Substitutions in a nanobody against a Sel1 repeat protein

The target is a bacterial Sel1 repeat family protein: MNLGQMYEYGKGTDENYTQAVYWYKKAAEQGDTEAQLNLAVMYKYGTGINEDSSQAVFWYKKAAEQGNTKAQLNLAVMYASGEGILESFVLAYKWANLAAARGNENAREMKNEVKKRMTRTQIAEAQQLSLEWQQNQSGAEN

The starting nanobody, numbered sequentially like the target, is: DVQLQESGGGLVQAGGSLRLSCAASGSSLIFLSAGWWRQAPGKEREFVARIFFGGDTDLADSVKGRFTISIDSAENTLALQMNRLKPEDTAVYYCFAKGRGEYWGQGTQVTVSS

The two are predicted to dock like this:
């Protein structure tokens, strides 16, 4: 448990949430995926920091690109809602599809709901984007 | 167009429980950030609870341990279970959702008598 998580769990005052944000920011900037997810959540809800949906999307993206399944689902929701980012059902499907492939049942539900709003061409595009993401993860590890 | 319709308000004795429901149309709640706000007479509207699809929740300190928020995605409804109600919980309760825009219901009155 890092210092940011410790302040978040043990306190619950505005001052302690502000301290949690400070430490999550430091860890997130260093690539800590769990800190990136937690920071995104804090920006989304305005906990310890002013609510900022664009910053939430930014940090969800960072964690999602590192394979965090929960961040992938949350990023899909942000794309589907248009909150903090231009609405894109293609990108919502891409990220929900990746999270669903890892066994996330909520992501499977999100994928199916988003699919209802998409054309056949859009679905094919999103599936290709998911495949390319997976291939880049494998290729990057060569 | 997202439309939100609250129900379940009413008069309840202190210590009692009440369940509010918010039916959404025009979009699925799983695409939205959804929650509850309230406004007591003469006061500004204040945050009560919110939930993101996938189960993450945020509750105001004054209601933690007493209120629970949930989404029923099959019915496309948002619920607020209110336990151990206090007179200071008396307010008009508003369903709120955020996506591309912000959407509000018309409110439902909750009155807690001592």
């Amino acid at each position: 448990m890092n210092l940011g998580q410790m302040y978040e769990y043990g306190k619950g005052t505005d001052e302690n949430y502000t301290q949690a944000v400070y430490w999550y920011k430091k860890a997130a900037e260093q690539g800590d995926t769990e800190a990136q997810l937690n920071l995104a959540v804090m920006y989304k809800y305005g906990t310890g920091i002013n609510e900022d949906s664009s910053q939430a999307v930014f940090w969800y993206k960072k964690a999602a690109e590192q394979g965090n399944t929960k961040a992938q689902l949350n990023l899909a929701v942000m794309y589907a809602s248009g909150e903090g980012i231009l609405e894109s059902f293609v990108l919502a499907y891409k990220w929900a599809n990746l999270a669903a492939a890892r066994g996330n049942e909520n992501a499977r539900e999100m994928k199916n709901e988003v699919k209802k709003r998409m054309t056949r061409t859009q679905i094919a595009e999103a599936q290709q984007l998911s495949l390319e993401w997976q291939q880049n993860q494998s290729g990057a590890e060569n | 167009d997202v439309q939100l319709q609250e129900s379940g308000g009413g008069l309840v004795q202190a210590g009692g429980s009440l369940r509010l429901s918010c039916a959404a149309s025009g979009s699925s709640l799983i695409f939205l950030s959804a929650g509850w706000w309230r406004q007591a007479p003469g006061k500004e509207r204040e945050f009560v609870a919110r939930i993101f699809f996938g189960g993450d929740t945020d509750l105001a300190d004054s209601v933690k341990g007493r209120f629970t928020i949930s989404i029923d995605s099959a019915e496309n409804t948002l619920a607020l279970q209110m336990n151990r109600l206090k007179p200071e919980d008396t307010a008009v309760y508003y369903c709120f959702a955020k996506g591309r825009g912000e959407y509000w219901g018309q409110g439902t009155q909750v009155t807690v008598s001592s």

All structures and binding effects here are computed predictions, not measurements.

Problem 1. The starting nanobody is the template. Its Ser27, in CDR1, only grazes target Arg117. State whether S27W is favourable or unfavourable for predicted binding.

Solution. Unfavourable, so the template stays. Trp27 rests against target Phe89 and Arg117, while binder Phe52 trades target Val77 for Tyr45. The added contact does not explain the setback.

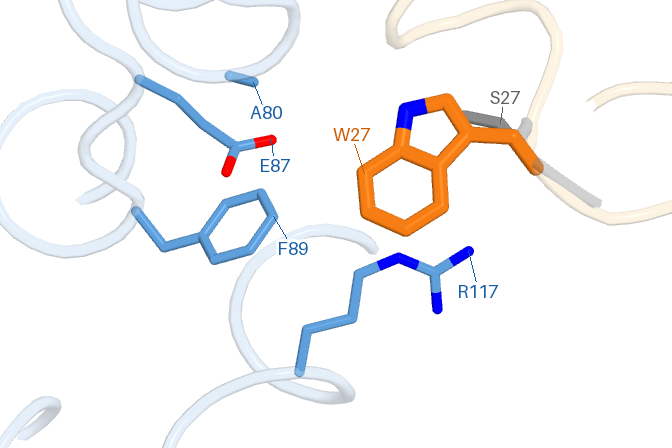
S27W with target Ala80, Glu87, Phe89 and Arg117, showing the old side chain in gray, the new in orange and target residues in blue. Throughout, dashed lines are the polar contacts of just the one model drawn; the text follows the consensus of the predictions, so the two can differ.

Problem 2. Binder Phe31, in CDR1, nestles among target Ala80, Phe89, Met110, Glu113, Val114 and Arg117. Is F31Q a neutral change as far as binding goes?

Solution. No, it is predicted to be highly detrimental, and is dropped. The mutant cannot be placed reliably on the target. A polar amide is probably a poor replacement for a phenyl ring in this largely hydrophobic pocket.

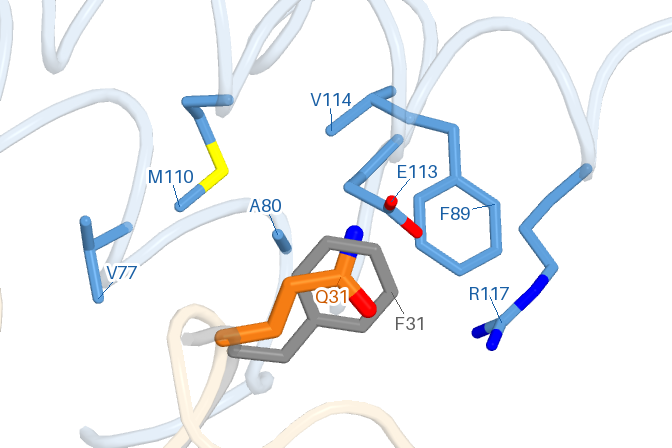
F31Q laid onto the template's pose, with target Ala80, Phe89, Met110 and Val114.

Problem 3. F31Y adds a hydroxyl to the same ring, between target Ala80, Phe89 and Met110. How would it change the interaction with the target?

Solution. It is expected to weaken it, so Phe31 stays. Tyr31 keeps target Ala80, Met110 and Val114, reaches Ser81 and hydrogen-bonds to the Glu113 backbone, but loses Phe89 and Arg117. Binder Phe52 again exchanges Val77 for Tyr45. Accommodating the hydroxyl seems to cost more in packing than the hydrogen bond returns.

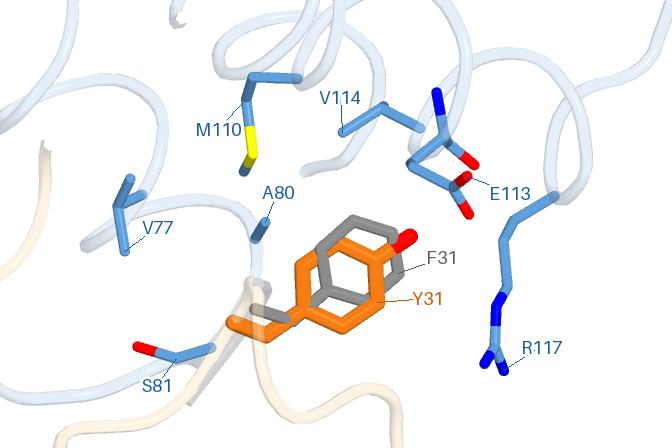
F31Y with target Ala80, Ser81, Met110, Glu113 and Val114.

Problem 4. Binder Lys98, in CDR3, forms a salt bridge with target Glu51 and lies against Glu83. State whether K98N is favourable or unfavourable for binding.

Solution. Strongly unfavourable in the prediction, and the template is unchanged. No trustworthy bound arrangement emerges. Asparagine presumably lacks both the reach and the positive charge that suit these acidic loop residues.

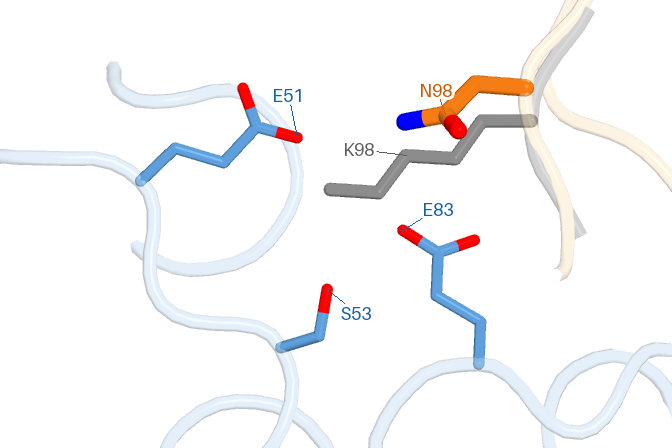
K98N with target Glu51, Ser53 and Glu83.

Problem 5. Binder Ile30, in CDR1, touches target Met110 and Glu113. Binder Arg50, in CDR2, leans on target Tyr45, hydrogen-bonds to its backbone and forms a salt bridge with Glu51. Is I30F with R50L neutral for binding?

Solution. No, the pair is computed to be very detrimental, and neither is kept. The mutant's position on the target is uncertain. Leucine cannot make arginine's polar contacts, and phenylalanine may crowd the target helix, but the two effects cannot be separated.

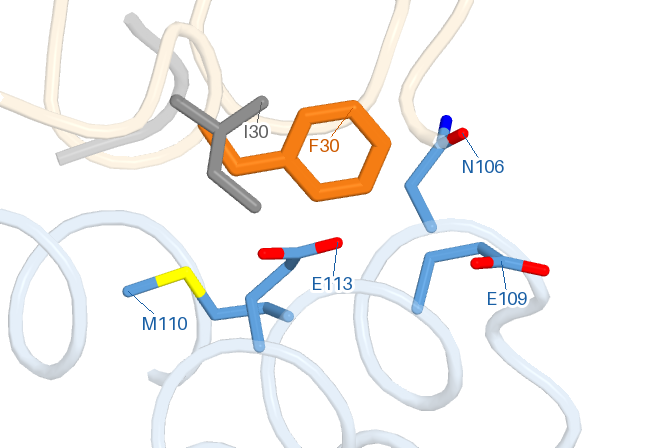
I30F with target Asn106, Glu109, Met110 and Glu113.

Problem 6. K98Y puts an aromatic ring in place of the binder lysine that meets target Glu51 and Glu83. How would it change the interaction?

Solution. It is predicted to weaken it greatly, so Lys98 remains. There is no dependable model of the contacts. Small asparagine and large tyrosine fare alike, which suggests that the missing charge is the common cause.

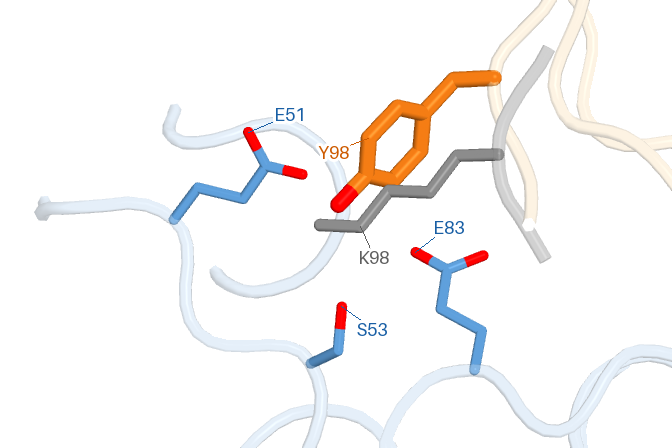
K98Y with target Glu51, Ser53 and Glu83.

Problem 7. Binder Phe31 fills the pocket by target Phe89 and Met110, while binder Lys98 pairs with target Glu51. State whether F31E with K98Y is favourable or unfavourable.

Solution. Very unfavourable for modelled binding, and both are discarded. No convincing complex is found. K98Y alone is already severely damaging, so the share of F31E is unknown, although burying a carboxylate near target Glu113 is likely to be costly.

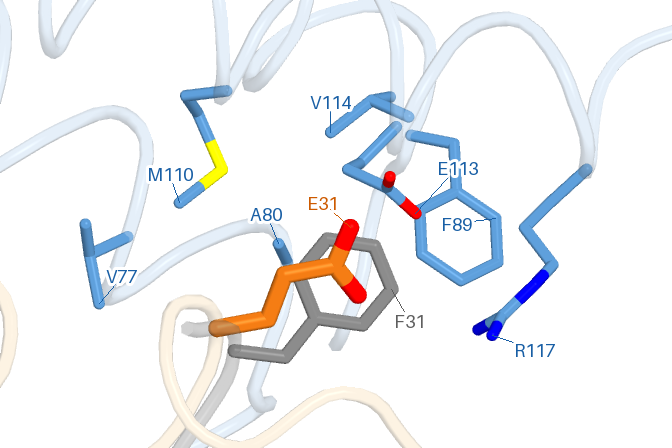
F31E laid onto the template's pose, with target Phe89, Met110, Glu113 and Arg117.

Problem 8. Binder Arg100, in CDR3, shares a backbone-to-backbone hydrogen bond with target Ser81. Is R100Y a neutral change for binding?

Solution. No, it is predicted to be detrimental, and Arg100 is retained. Tyr100 makes the same backbone bond, so the contacts do not explain the result. One possibility is that arginine's charge helps at a distance, given the target's acidic loops.

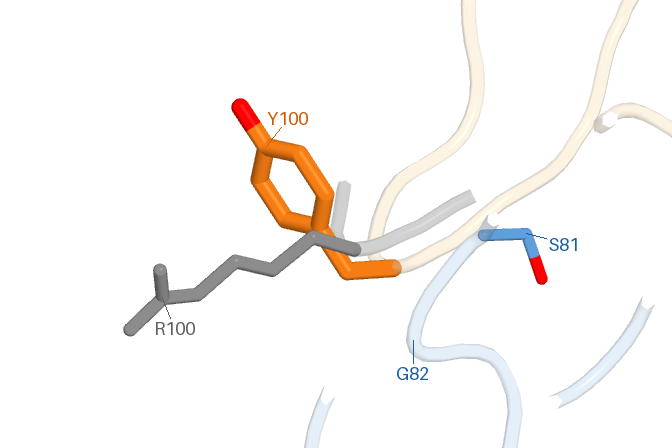
R100Y with target Ser81 and Gly82.

Problem 9. Binder Phe31 sits against target Phe89, Met110 and their neighbours, and Gly99 in CDR3 brushes target Ser81, Gly82 and Glu83. How would F31L with G99A change the interaction?

Solution. The pair would weaken it sharply, by the prediction, so the template stands. The binding mode is unresolved. Leucine may underfill the pocket, or alanine may strain a loop that needs glycine's flexibility, but neither substitution is tested alone.

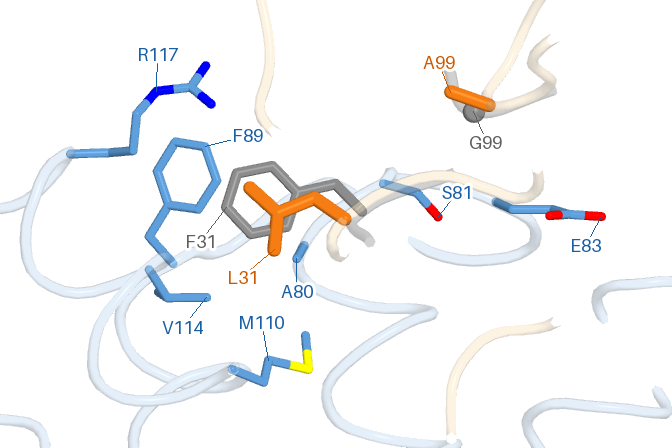
F31L and G99A with target Ser81, Glu83, Phe89 and Met110.

Problem 10. Binder Ser33, in CDR1, hydrogen-bonds to target Lys44 and Glu83. State whether S33Y is favourable or unfavourable for binding.

Solution. It is computed to be highly unfavourable, and Ser33 stays. The mutant finds no reliable fit. Tyrosine also has a hydroxyl, but carries it much farther out, on a ring that is probably too bulky for this polar site.

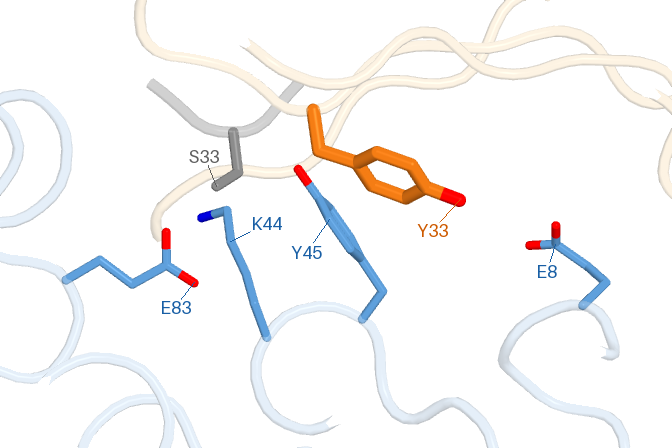
S33Y with target Glu8, Lys44, Tyr45 and Glu83.

Problem 11. Binder Gly54, in CDR2, makes only glancing contact with target Leu73 and Asn106. Is G54T neutral as far as binding goes?

Solution. Yes, it looks neutral in the prediction, and is not adopted. Thr54 settles against target Asn106, and binder Phe53 gains Leu73. Meanwhile binder Phe52 exchanges target Lys44 and Val77 for Tyr45, and framework Ser73 loses its hydrogen bond to target Glu109. The gains and losses plausibly cancel.

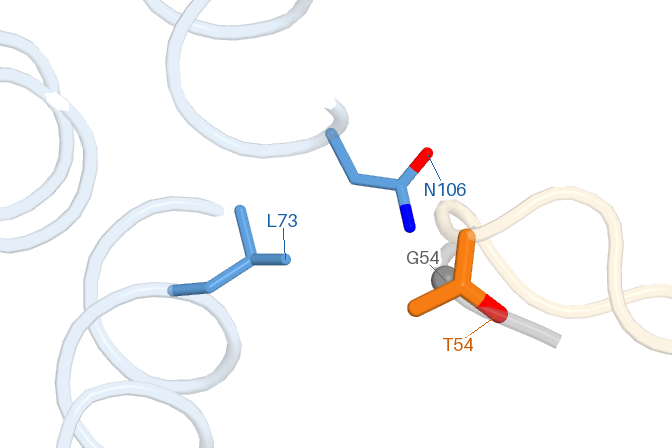
G54T with target Leu73 and Asn106.

Problem 12. Binder Ser27 lies at the fringe of target Arg117, and binder Phe31 occupies the pocket lined by Phe89, Met110 and Val114. How would S27A with F31S change the interaction?

Solution. They are expected to weaken it greatly, and both are left behind. The complex cannot be modelled with confidence. Serine would leave the pocket mostly empty, which fits the other Phe31 mutants, though a contribution from S27A cannot be excluded.

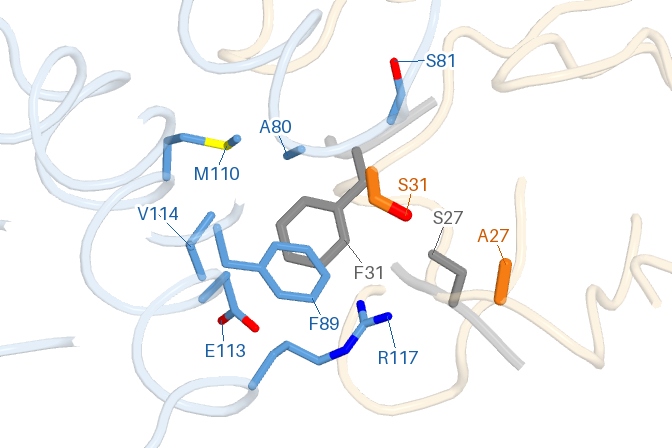
F31S and S27A with target Phe89, Met110, Val114 and Arg117.

Problem 13. Binder Ile30 touches target Met110 and Glu113, and Phe52 in CDR2 lies against target Lys44, Asn74, Val77 and Met78. State whether I30L with F52Y is favourable or unfavourable.

Solution. Strongly favourable for predicted binding, and this mutant becomes the template. The nanobody shifts, so that Leu30 meets target Glu109 and Glu113 and Tyr52 rests on target Tyr45. Binder Ser28 gains Glu113, binder Phe53 leaves Glu109 and reaches Val77, and binder Lys98 adds a salt bridge to Glu83. The more polar ring and the differently branched aliphatic side chain may together allow better seating, but neither can be credited alone.

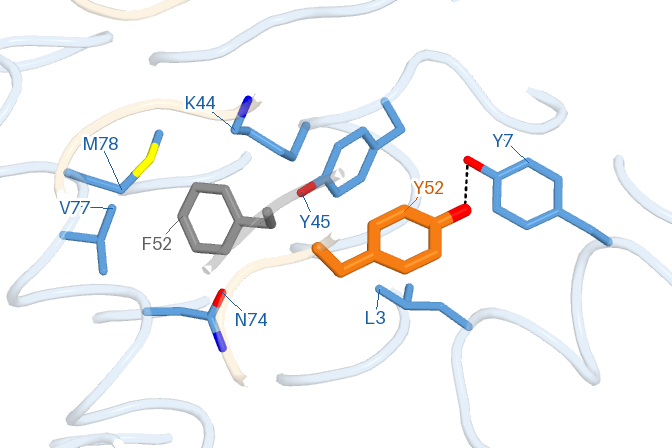
F52Y with target Lys44, Tyr45, Asn74, Val77 and Met78.

Problem 14. In the new template, Phe53 of CDR2 presses against target Lys44, Asn74 and Val77. Is F53S a neutral change for binding?

Solution. No, it is predicted to be beneficial, and joins I30L and F52Y in the template. Binder Ser53 touches target Leu73 instead. Lost packing does not itself explain an improvement, but the ring may have been crowded beside polar Lys44 and Asn74, and a small polar side chain could relieve that.

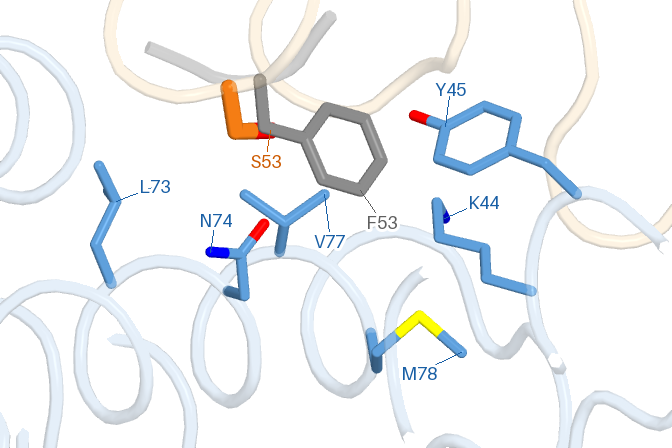
F53S with target Lys44, Leu73, Asn74 and Val77.

Problem 15. Binder Phe31 still fills its pocket by target Phe89 and Val114, and binder Ser53 touches target Leu73. How would F31Y with S53L change the interaction?

Solution. They are predicted to weaken it greatly, so neither is carried forward. Tyr31 contacts target Val77, Ala80, Ser81 and Met110 and hydrogen-bonds to Arg117, but loses Phe89, Glu113 and Val114. Leu53 still touches Leu73, while binder Lys98 loses its salt bridge to Glu83. Poorer pocket packing echoes F31Y on the earlier template. Renewed bulk at position 53 may add to the damage, but is not isolated here.

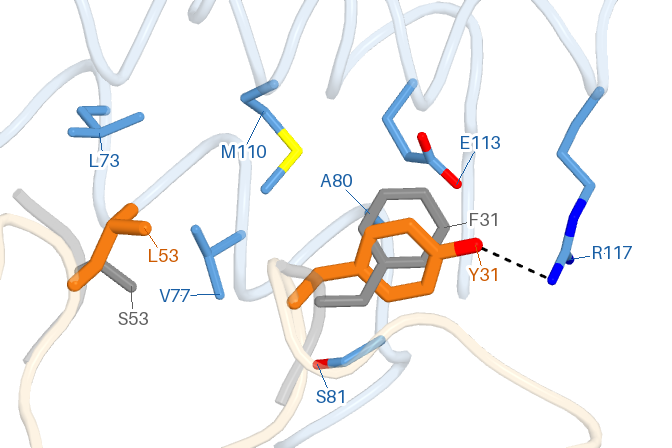
F31Y and S53L with target Leu73, Val77, Ala80, Met110 and Arg117.

The best design carries I30L, F52Y and F53S, and is predicted to bind far better than the start: DVQLQESGGGLVQAGGSLRLSCAASGSSLLFLSAGWWRQAPGKEREFVARIYSGGDTDLADSVKGRFTISIDSAENTLALQMNRLKPEDTAVYYCFAKGRGEYWGQGTQVTVSS

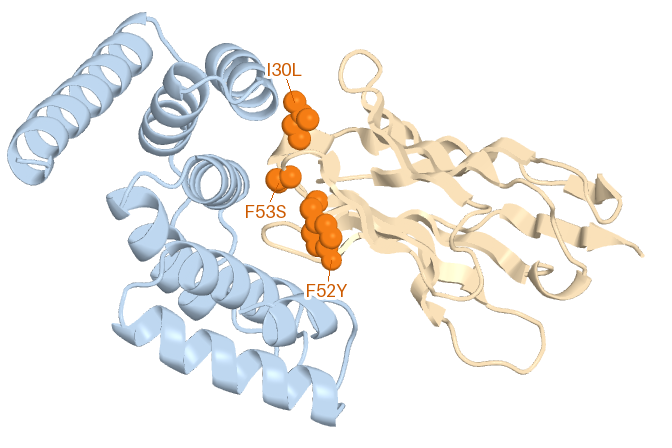
The final complex, with the target pale blue, the binder pale orange and the side chains that differ from the start as orange spheres.

The predictions favour a binder with a hydrophobic anchor and a charged one. Phe31 fills the pocket around target Ala80, Phe89, Met110 and Val114, where even tyrosine does worse, and Lys98 supplies a long, positive side chain for target Glu51 and Glu83. They also favour a small hydrogen-bonding serine at binder position 33, beside target Lys44, and arginine over tyrosine at 100. Leu30 and Tyr52 are favoured as a pair, facing target Glu109 and Glu113 and target Tyr45 respectively, and with that pair serine is preferred at 53.

The changes to avoid are polar replacements for Phe31, loss of the charge at 98, and large aromatic side chains at 27, 33 or 53. Binder Arg50 and Gly99 are prudent to keep, although the evidence for them comes only from double mutants.